Scientist: The target is a DUF2604 domain-containing protein from Nitrososphaeria: MSSQSSNQDTRGNTPRFQVIFVIQGREFPVTVNANQAIRGAVQQALHDSGNQGSADGWQLRTEDGHLLDLQQSFESQGITSTVKLFLSKGAGRGG

The starting binder is a nanobody, numbered sequentially along its chain: EVQLLESGGGLVQPGGSLRLSCAASGRTSIINSMAWFRQAPGKERELVSEIYNAGFSYYADSVKGRFTISRDNSKNTLYLQMNSLKPEDTAVYYCNAVHDTLAGIIDYWGQGTLVTVSS

Computed backbone of the complex, before any changes:
Amino acid sequence: MSSQSSNQDTRGNTPRFQVIFVIQGREFPVTVNANQAIRGAVQQALHDSGNQGSADGWQLRTEDGHLLDLQQSFESQGITSTVKLFLSKGAGRGG
Amino acid sequence: EVQLLESGGGLVQPGGSLRLSCAASGRTSIINSMAWFRQAPGKERELVSEIYNAGFSYYADSVKGRFTISRDNSKNTLYLQMNSLKPEDTAVYYCNAVHDTLAGIIDYWGQGTLVTVSS
């Protein structure tokens, strides 16, 4: 196993990358760590978009529609590099 | 055009405490998050802790429960309270600020402050 090359190094072994959260048609980039729970980053993106910062009642999906669990980490759900993720408010189906 | 200046490093015995400070100046309104990284001799730089503008924080597993990141927005100052210090915490600690843009991440770095944990 070779050791890491580390000079300039936004790309070496750092677990950090950018998620672009899409909220109501607008894009909000947030730097995240692959092993952090998703909820904190979602709350930051909601804050940046002018929504009050609680993730309660919001759903996060991949581009192909897969629902993500906000209490799990990005990496445990296969998200380890820059990606666009989609936030929407969970609405009742009765409407 | 963000400048970061760390302070608070020094020599401390195992089990001791230190508080690091990082004063941010310049165009601080563009900062989306701030973090502490550390680099021990012969090792790669690693993320220690990060705090977002909304106040949510991340901690590396090796420091959870011992270190606390915080930010005083009125002073544009980031802190790291380090308790229960161990020899393996010995490193140069760097302040980092992030400007998130749709074109990518822009990092700003301080020059570092040395923490030595030794009997």

Colleague: Every structure here, and every gain, loss or neutral effect, is computed rather than measured.

Scientist: Is the binder edit N53W bad news for binding?

Colleague: Yes, it is predicted to be very bad news. In CDR2, N53 hydrogen-bonds to target Q44 through its backbone. Tryptophan keeps that bond, but the pose shifts and binder E50 loses its salt bridge to target R16. The bulky ring may be hard to accommodate, so the starting design remains our reference.

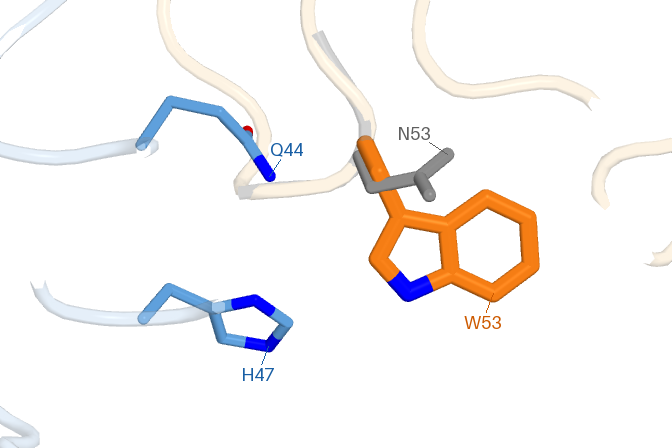
N53W is shown near target Q44 and H47, with the old side chain gray, the new one orange and target residues blue. These views use one predicted model apiece and draw its polar contacts as dashes; the discussion ignores those that don't recur across predictions.

Scientist: Is Y52D likely to strengthen binding?

Colleague: No, it is expected to weaken it greatly. In CDR2, Y52 lies against target V30 and Q44 and hydrogen-bonds to Q36 and the backbone of T31. The variant has no reliable pose, but a short, charged aspartate probably cannot span that site.

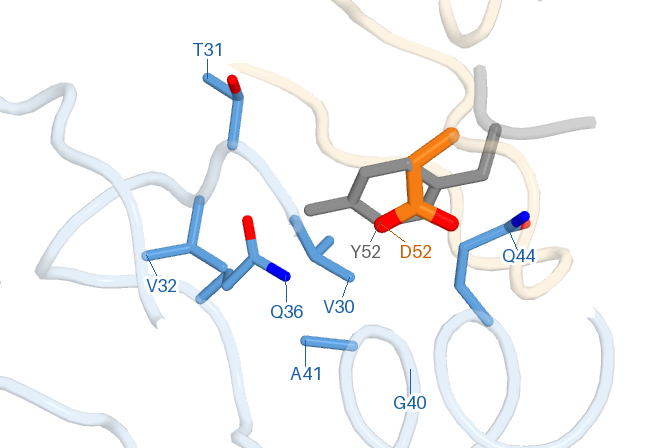
Y52D is overlaid on the reference pose beside target V30, T31, Q36 and Q44.

Scientist: Is it correct to say that A54Y outperforms the reference?

Colleague: No, it underperforms in the predictions. In CDR2, A54 sits against target Q44 and H47. Tyrosine keeps the backbone bond to Q44 and reaches target Q36 and G40, but leaves H47. The binder shifts, its Y52 stops packing against target V30 and Q44, and its Y58 loses a hydrogen bond to target N35. The new contacts seem to cost more than they bring.

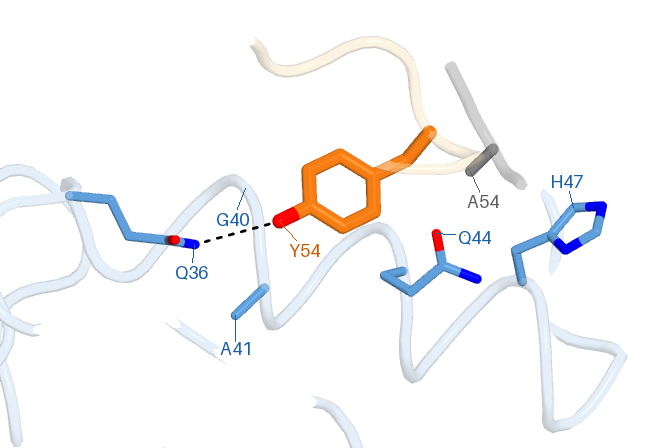
A54Y is shown with target Q36, G40, Q44 and H47.

Scientist: Does D100Y bind less well than the reference?

Colleague: Yes, far less well, as modelled. In CDR3, D100 rests along the target strand from P29 to T31, hydrogen-bonding to target Q18 and to both the side chain and backbone of T31. No dependable pose emerges with tyrosine, which presumably cannot reproduce the compact carboxylate's bonds.

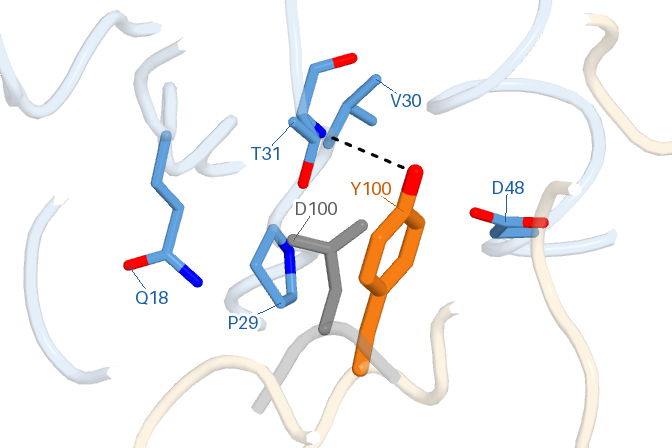
D100Y is shown with target Q18, P29, V30 and T31.

Scientist: I'm worried Y52R/Y58W might wreck binding. Should I be?

Colleague: No, predicted binding hardly changes, and the reference stays. Arginine keeps the hydrogen bonds to target T31 and Q36, though it loses V30. Also in CDR2, Y58 covers target N33, N35 and Q36, whereas tryptophan here meets only Q36. Binder E50 gains a bond to that same glutamine. The edits could each be neutral or could offset one another.

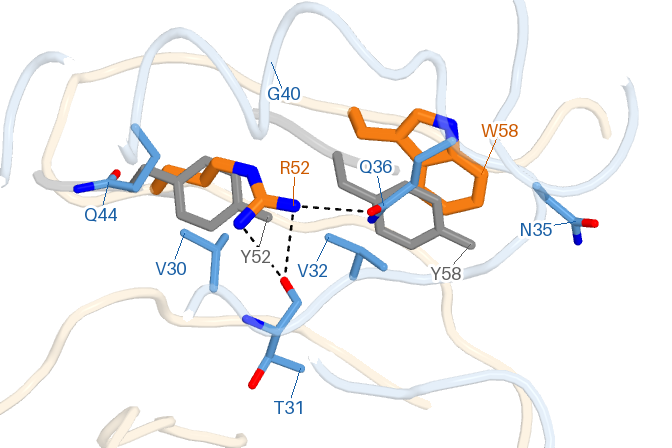
Y52R/Y58W is shown with target V30, T31, N35, Q36 and Q44.

Scientist: May I ask whether F56N is bad news?

Colleague: Neither good nor bad, by the prediction, so it isn't kept. In CDR2, F56 leans on G40 and Q43 in the target helix. Asparagine gives up Q43 but stays against G40 and bonds to its backbone, while binder D107 loses its salt bridge to target R16. The aromatic ring appears dispensable.

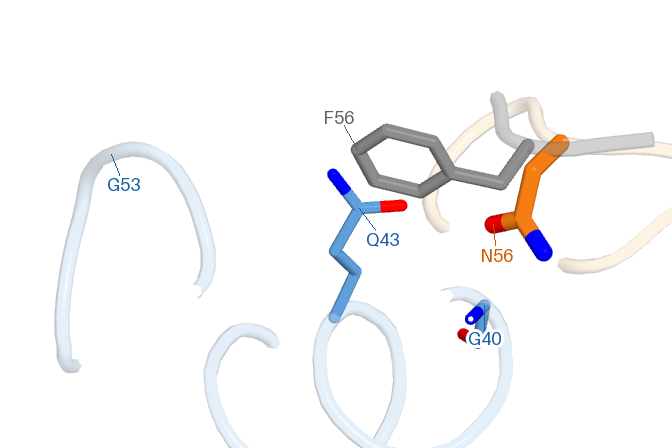
F56N is shown with target G40 and Q43.

Scientist: Is S33A/F56S likely to strengthen binding?

Colleague: Yes, that is the prediction, and it becomes the reference. Binder position 33, in CDR1, has no lasting target contact before or after, and S56 retains only target G40. The pose shifts, bringing binder Y52 against target A41 and breaking the bond from binder Y58 to target N35. Smaller side chains may let the binder settle better, but neither edit can be credited alone.

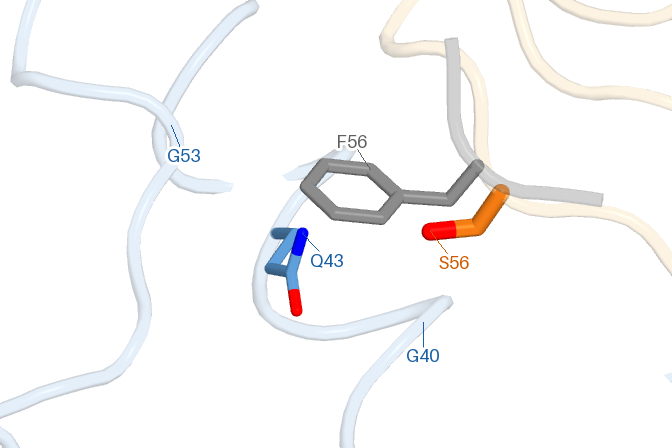
F56S is shown with target G40 and Q43.

Scientist: Is it correct that N96K outperforms this new reference?

Colleague: No, it is computed to fall far short. In CDR3, N96 hydrogen-bonds to target R16. The variant cannot be placed reliably, but lysine would put a longer, positive side chain beside that arginine, so repulsion or crowding is plausible.

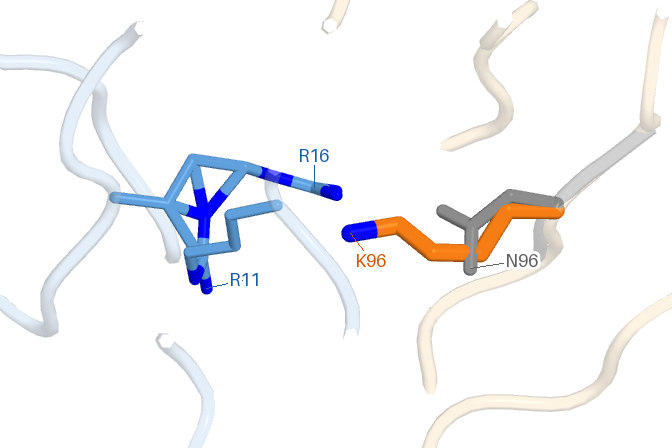
N96K is overlaid on the reference pose near target R11 and R16.

Scientist: Does Y58W on its own bind less well than the reference?

Colleague: No, it is predicted to bind better, and it is carried forward. Both rings lie against the target's N33, N35 and Q36, and the broader indole may cover those amides more fully. The tyrosine's bond to N35 is already gone in this reference, so replacing it may cost less than in the earlier pair.

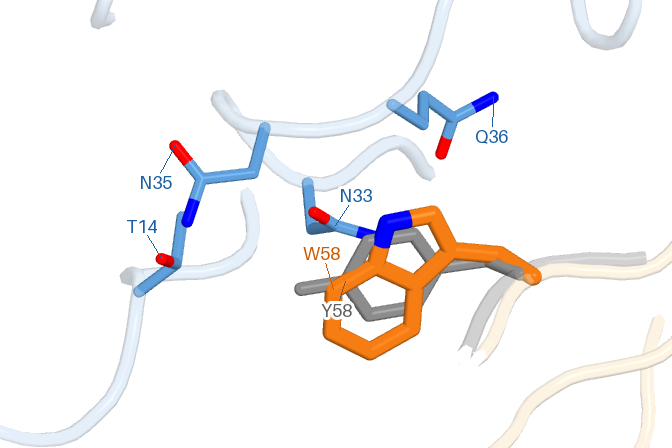
Y58W is shown with target N33, N35 and Q36.

Scientist: Should I worry that I105P might wreck binding?

Colleague: No, it is expected to enhance it, and it joins the reference. In CDR3, I105 contacts target F17, Q18 and T31, while proline only grazes the latter two. The contacts don't explain the gain, although proline might stiffen the loop in a useful shape.

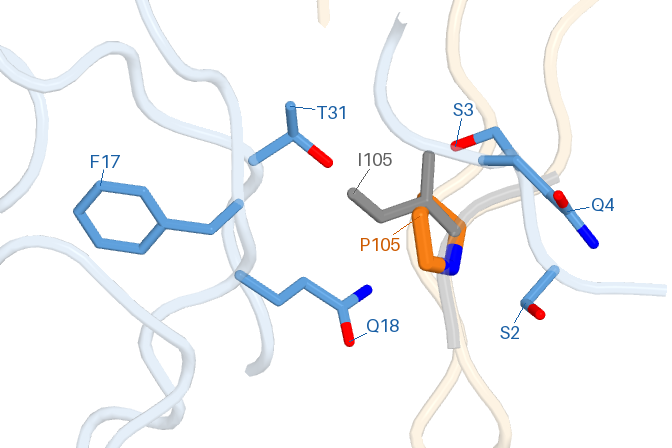
I105P is shown with target F17, Q18 and T31.

Scientist: Would D107F be bad news for binding?

Colleague: No, the computed effect is about neutral, and the reference stands. This CDR3 position trades its salt bridge with target R16 for packing against R16 and T31. The pose shifts, and binder E50 also loses its bridge to R16. The ring's packing may make up for the lost charge pairs.

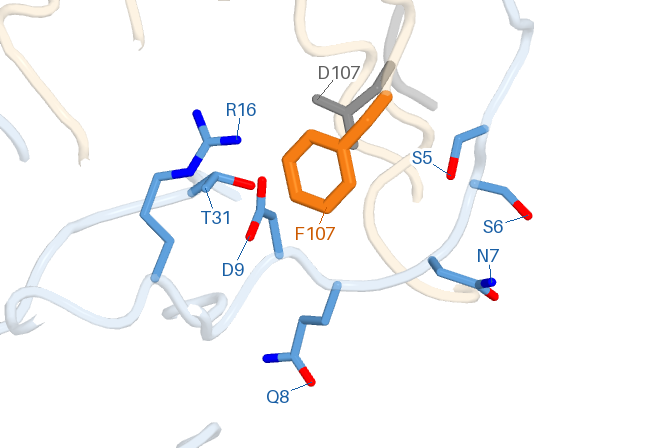
D107F is shown with target R16 and T31.

Scientist: Is Y52L likely to strengthen binding?

Colleague: No, predicted binding drops sharply. In the reference, binder Y52 touches target V30, Q36, G40, A41 and Q44, and hydrogen-bonds to T31 and Q36. Leucine retains only Q44, and binder D107 loses its bridge to target R16. A shorter, purely hydrophobic side chain seems unable to link the target's strand and helix.

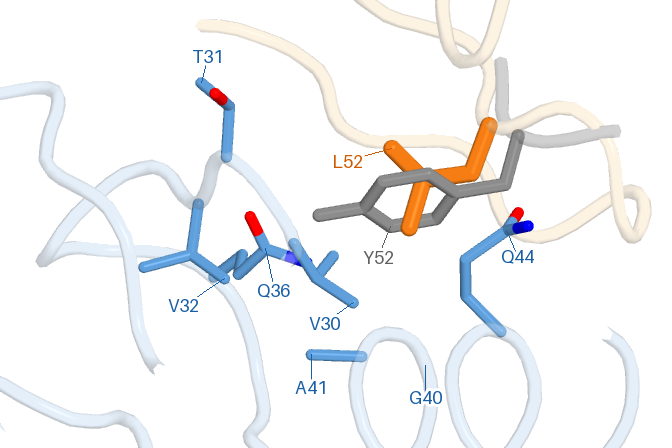
Y52L is shown with target V30, T31, Q36, G40, A41 and Q44.

Scientist: Is it fair to say that L102I outperforms the reference?

Colleague: No, modelled performance is on par, so leucine stays. Both isomers rest on target E27 and P29 from CDR3, suggesting that this patch is indifferent to where the side chain branches.

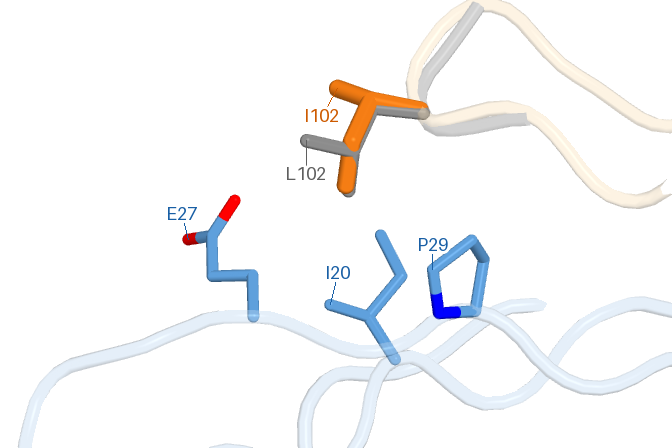
L102I is shown with target I20, E27 and P29.

Scientist: Does Y52F/D100Q bind less well than the reference?

Colleague: Yes, much less well in the predictions, with no trustworthy pose. Phenylalanine lacks the hydroxyl for bonding to target T31 and Q36, and glutamine lengthens and neutralizes the side chain facing target Q18 and T31. Either change, or both, could be responsible.

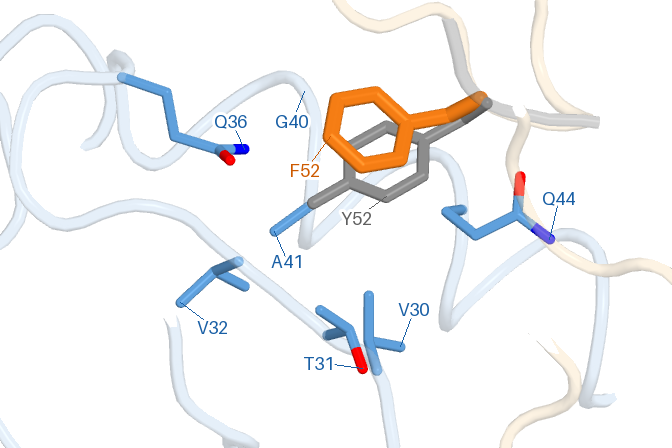
Y52F, from Y52F/D100Q, is overlaid on the reference pose near target T31, Q36 and Q44.

Scientist: I'm worried about what T101W does to binding. Should I be?

Colleague: Yes, binding is predicted to worsen, so threonine stays. This CDR3 position bonds to target Q18 through its backbone with either residue. Elsewhere, target R16 gains contact with binder L47 and loses its salt bridge with binder D107. That bridge also disappears in neutral variants, so the contacts don't fully explain the decline.

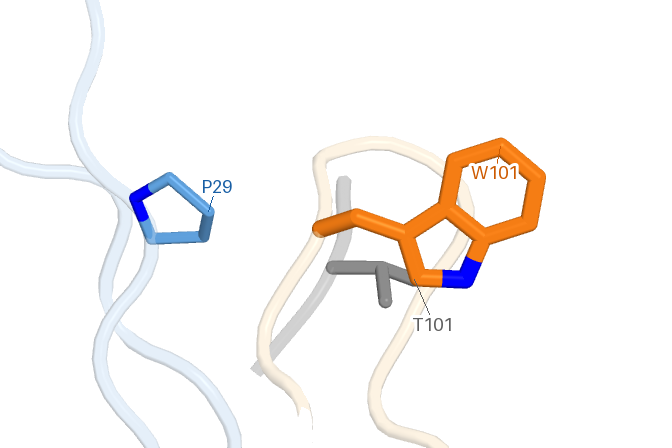
T101W is shown with target P29.

Scientist: And is N32S/Y52F bad news?

Colleague: Yes, the predicted loss is large, and the pose is uncertain. In CDR1, N32 only brushes target Q44 and D48, whereas Y52F again removes the hydroxyl facing target T31 and Q36. That makes the hydroxyl a suspect, but no variant tests Y52F alone.

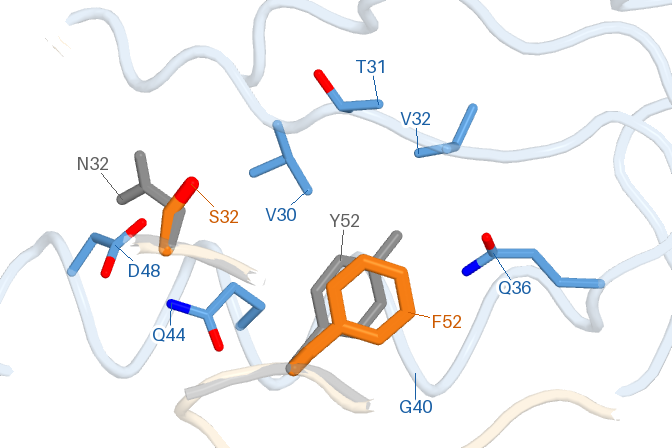
N32S/Y52F is overlaid on the reference pose near target T31, Q36, Q44 and D48.

Scientist: Which design comes out best overall?

Colleague: The one carrying S33A/F56S/Y58W/I105P, which has a confidently modelled interface and is predicted to bind far better than the start: EVQLLESGGGLVQPGGSLRLSCAASGRTSIINAMAWFRQAPGKERELVSEIYNAGSSWYADSVKGRFTISRDNSKNTLYLQMNSLKPEDTAVYYCNAVHDTLAGPIDYWGQGTLVTVSS

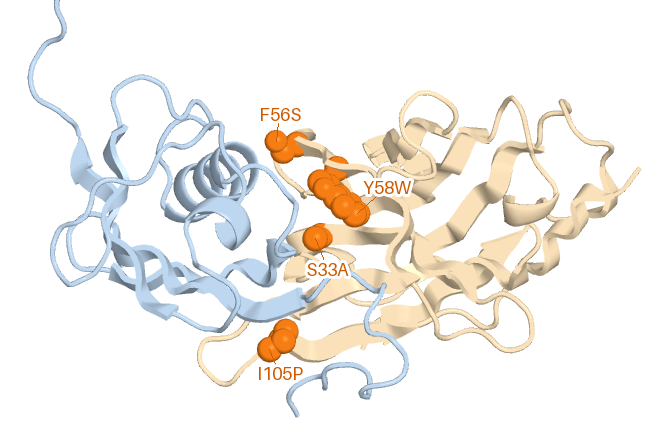
The final complex is shown with the target pale blue, the binder pale orange and the S33A/F56S/Y58W/I105P side chains as orange spheres.

Scientist: So what does this target want from a binder?

Colleague: The predictions favor a side chain at binder position 52 that can reach and hydrogen-bond to target T31 and Q36. Tyrosine does this, as does arginine when paired with Y58W. They also favor keeping the compact D100 against target Q18 and T31, and modest side chains at binder positions 53, 54 and 101, whose backbones bond to target Q44 or Q18. Target R16 is met by binder F37, E50, N96 and D107, though packing can apparently replace its salt bridges.

The computed gains come with tryptophan at binder position 58, proline at 105, and alanine at 33 together with serine at 56, while leucine and isoleucine both suit 102. The predictions argue against large aromatics at 53, 54, 100 and 101, lysine at 96, and replacements at 52 that give up its reach or its hydrogen bonds.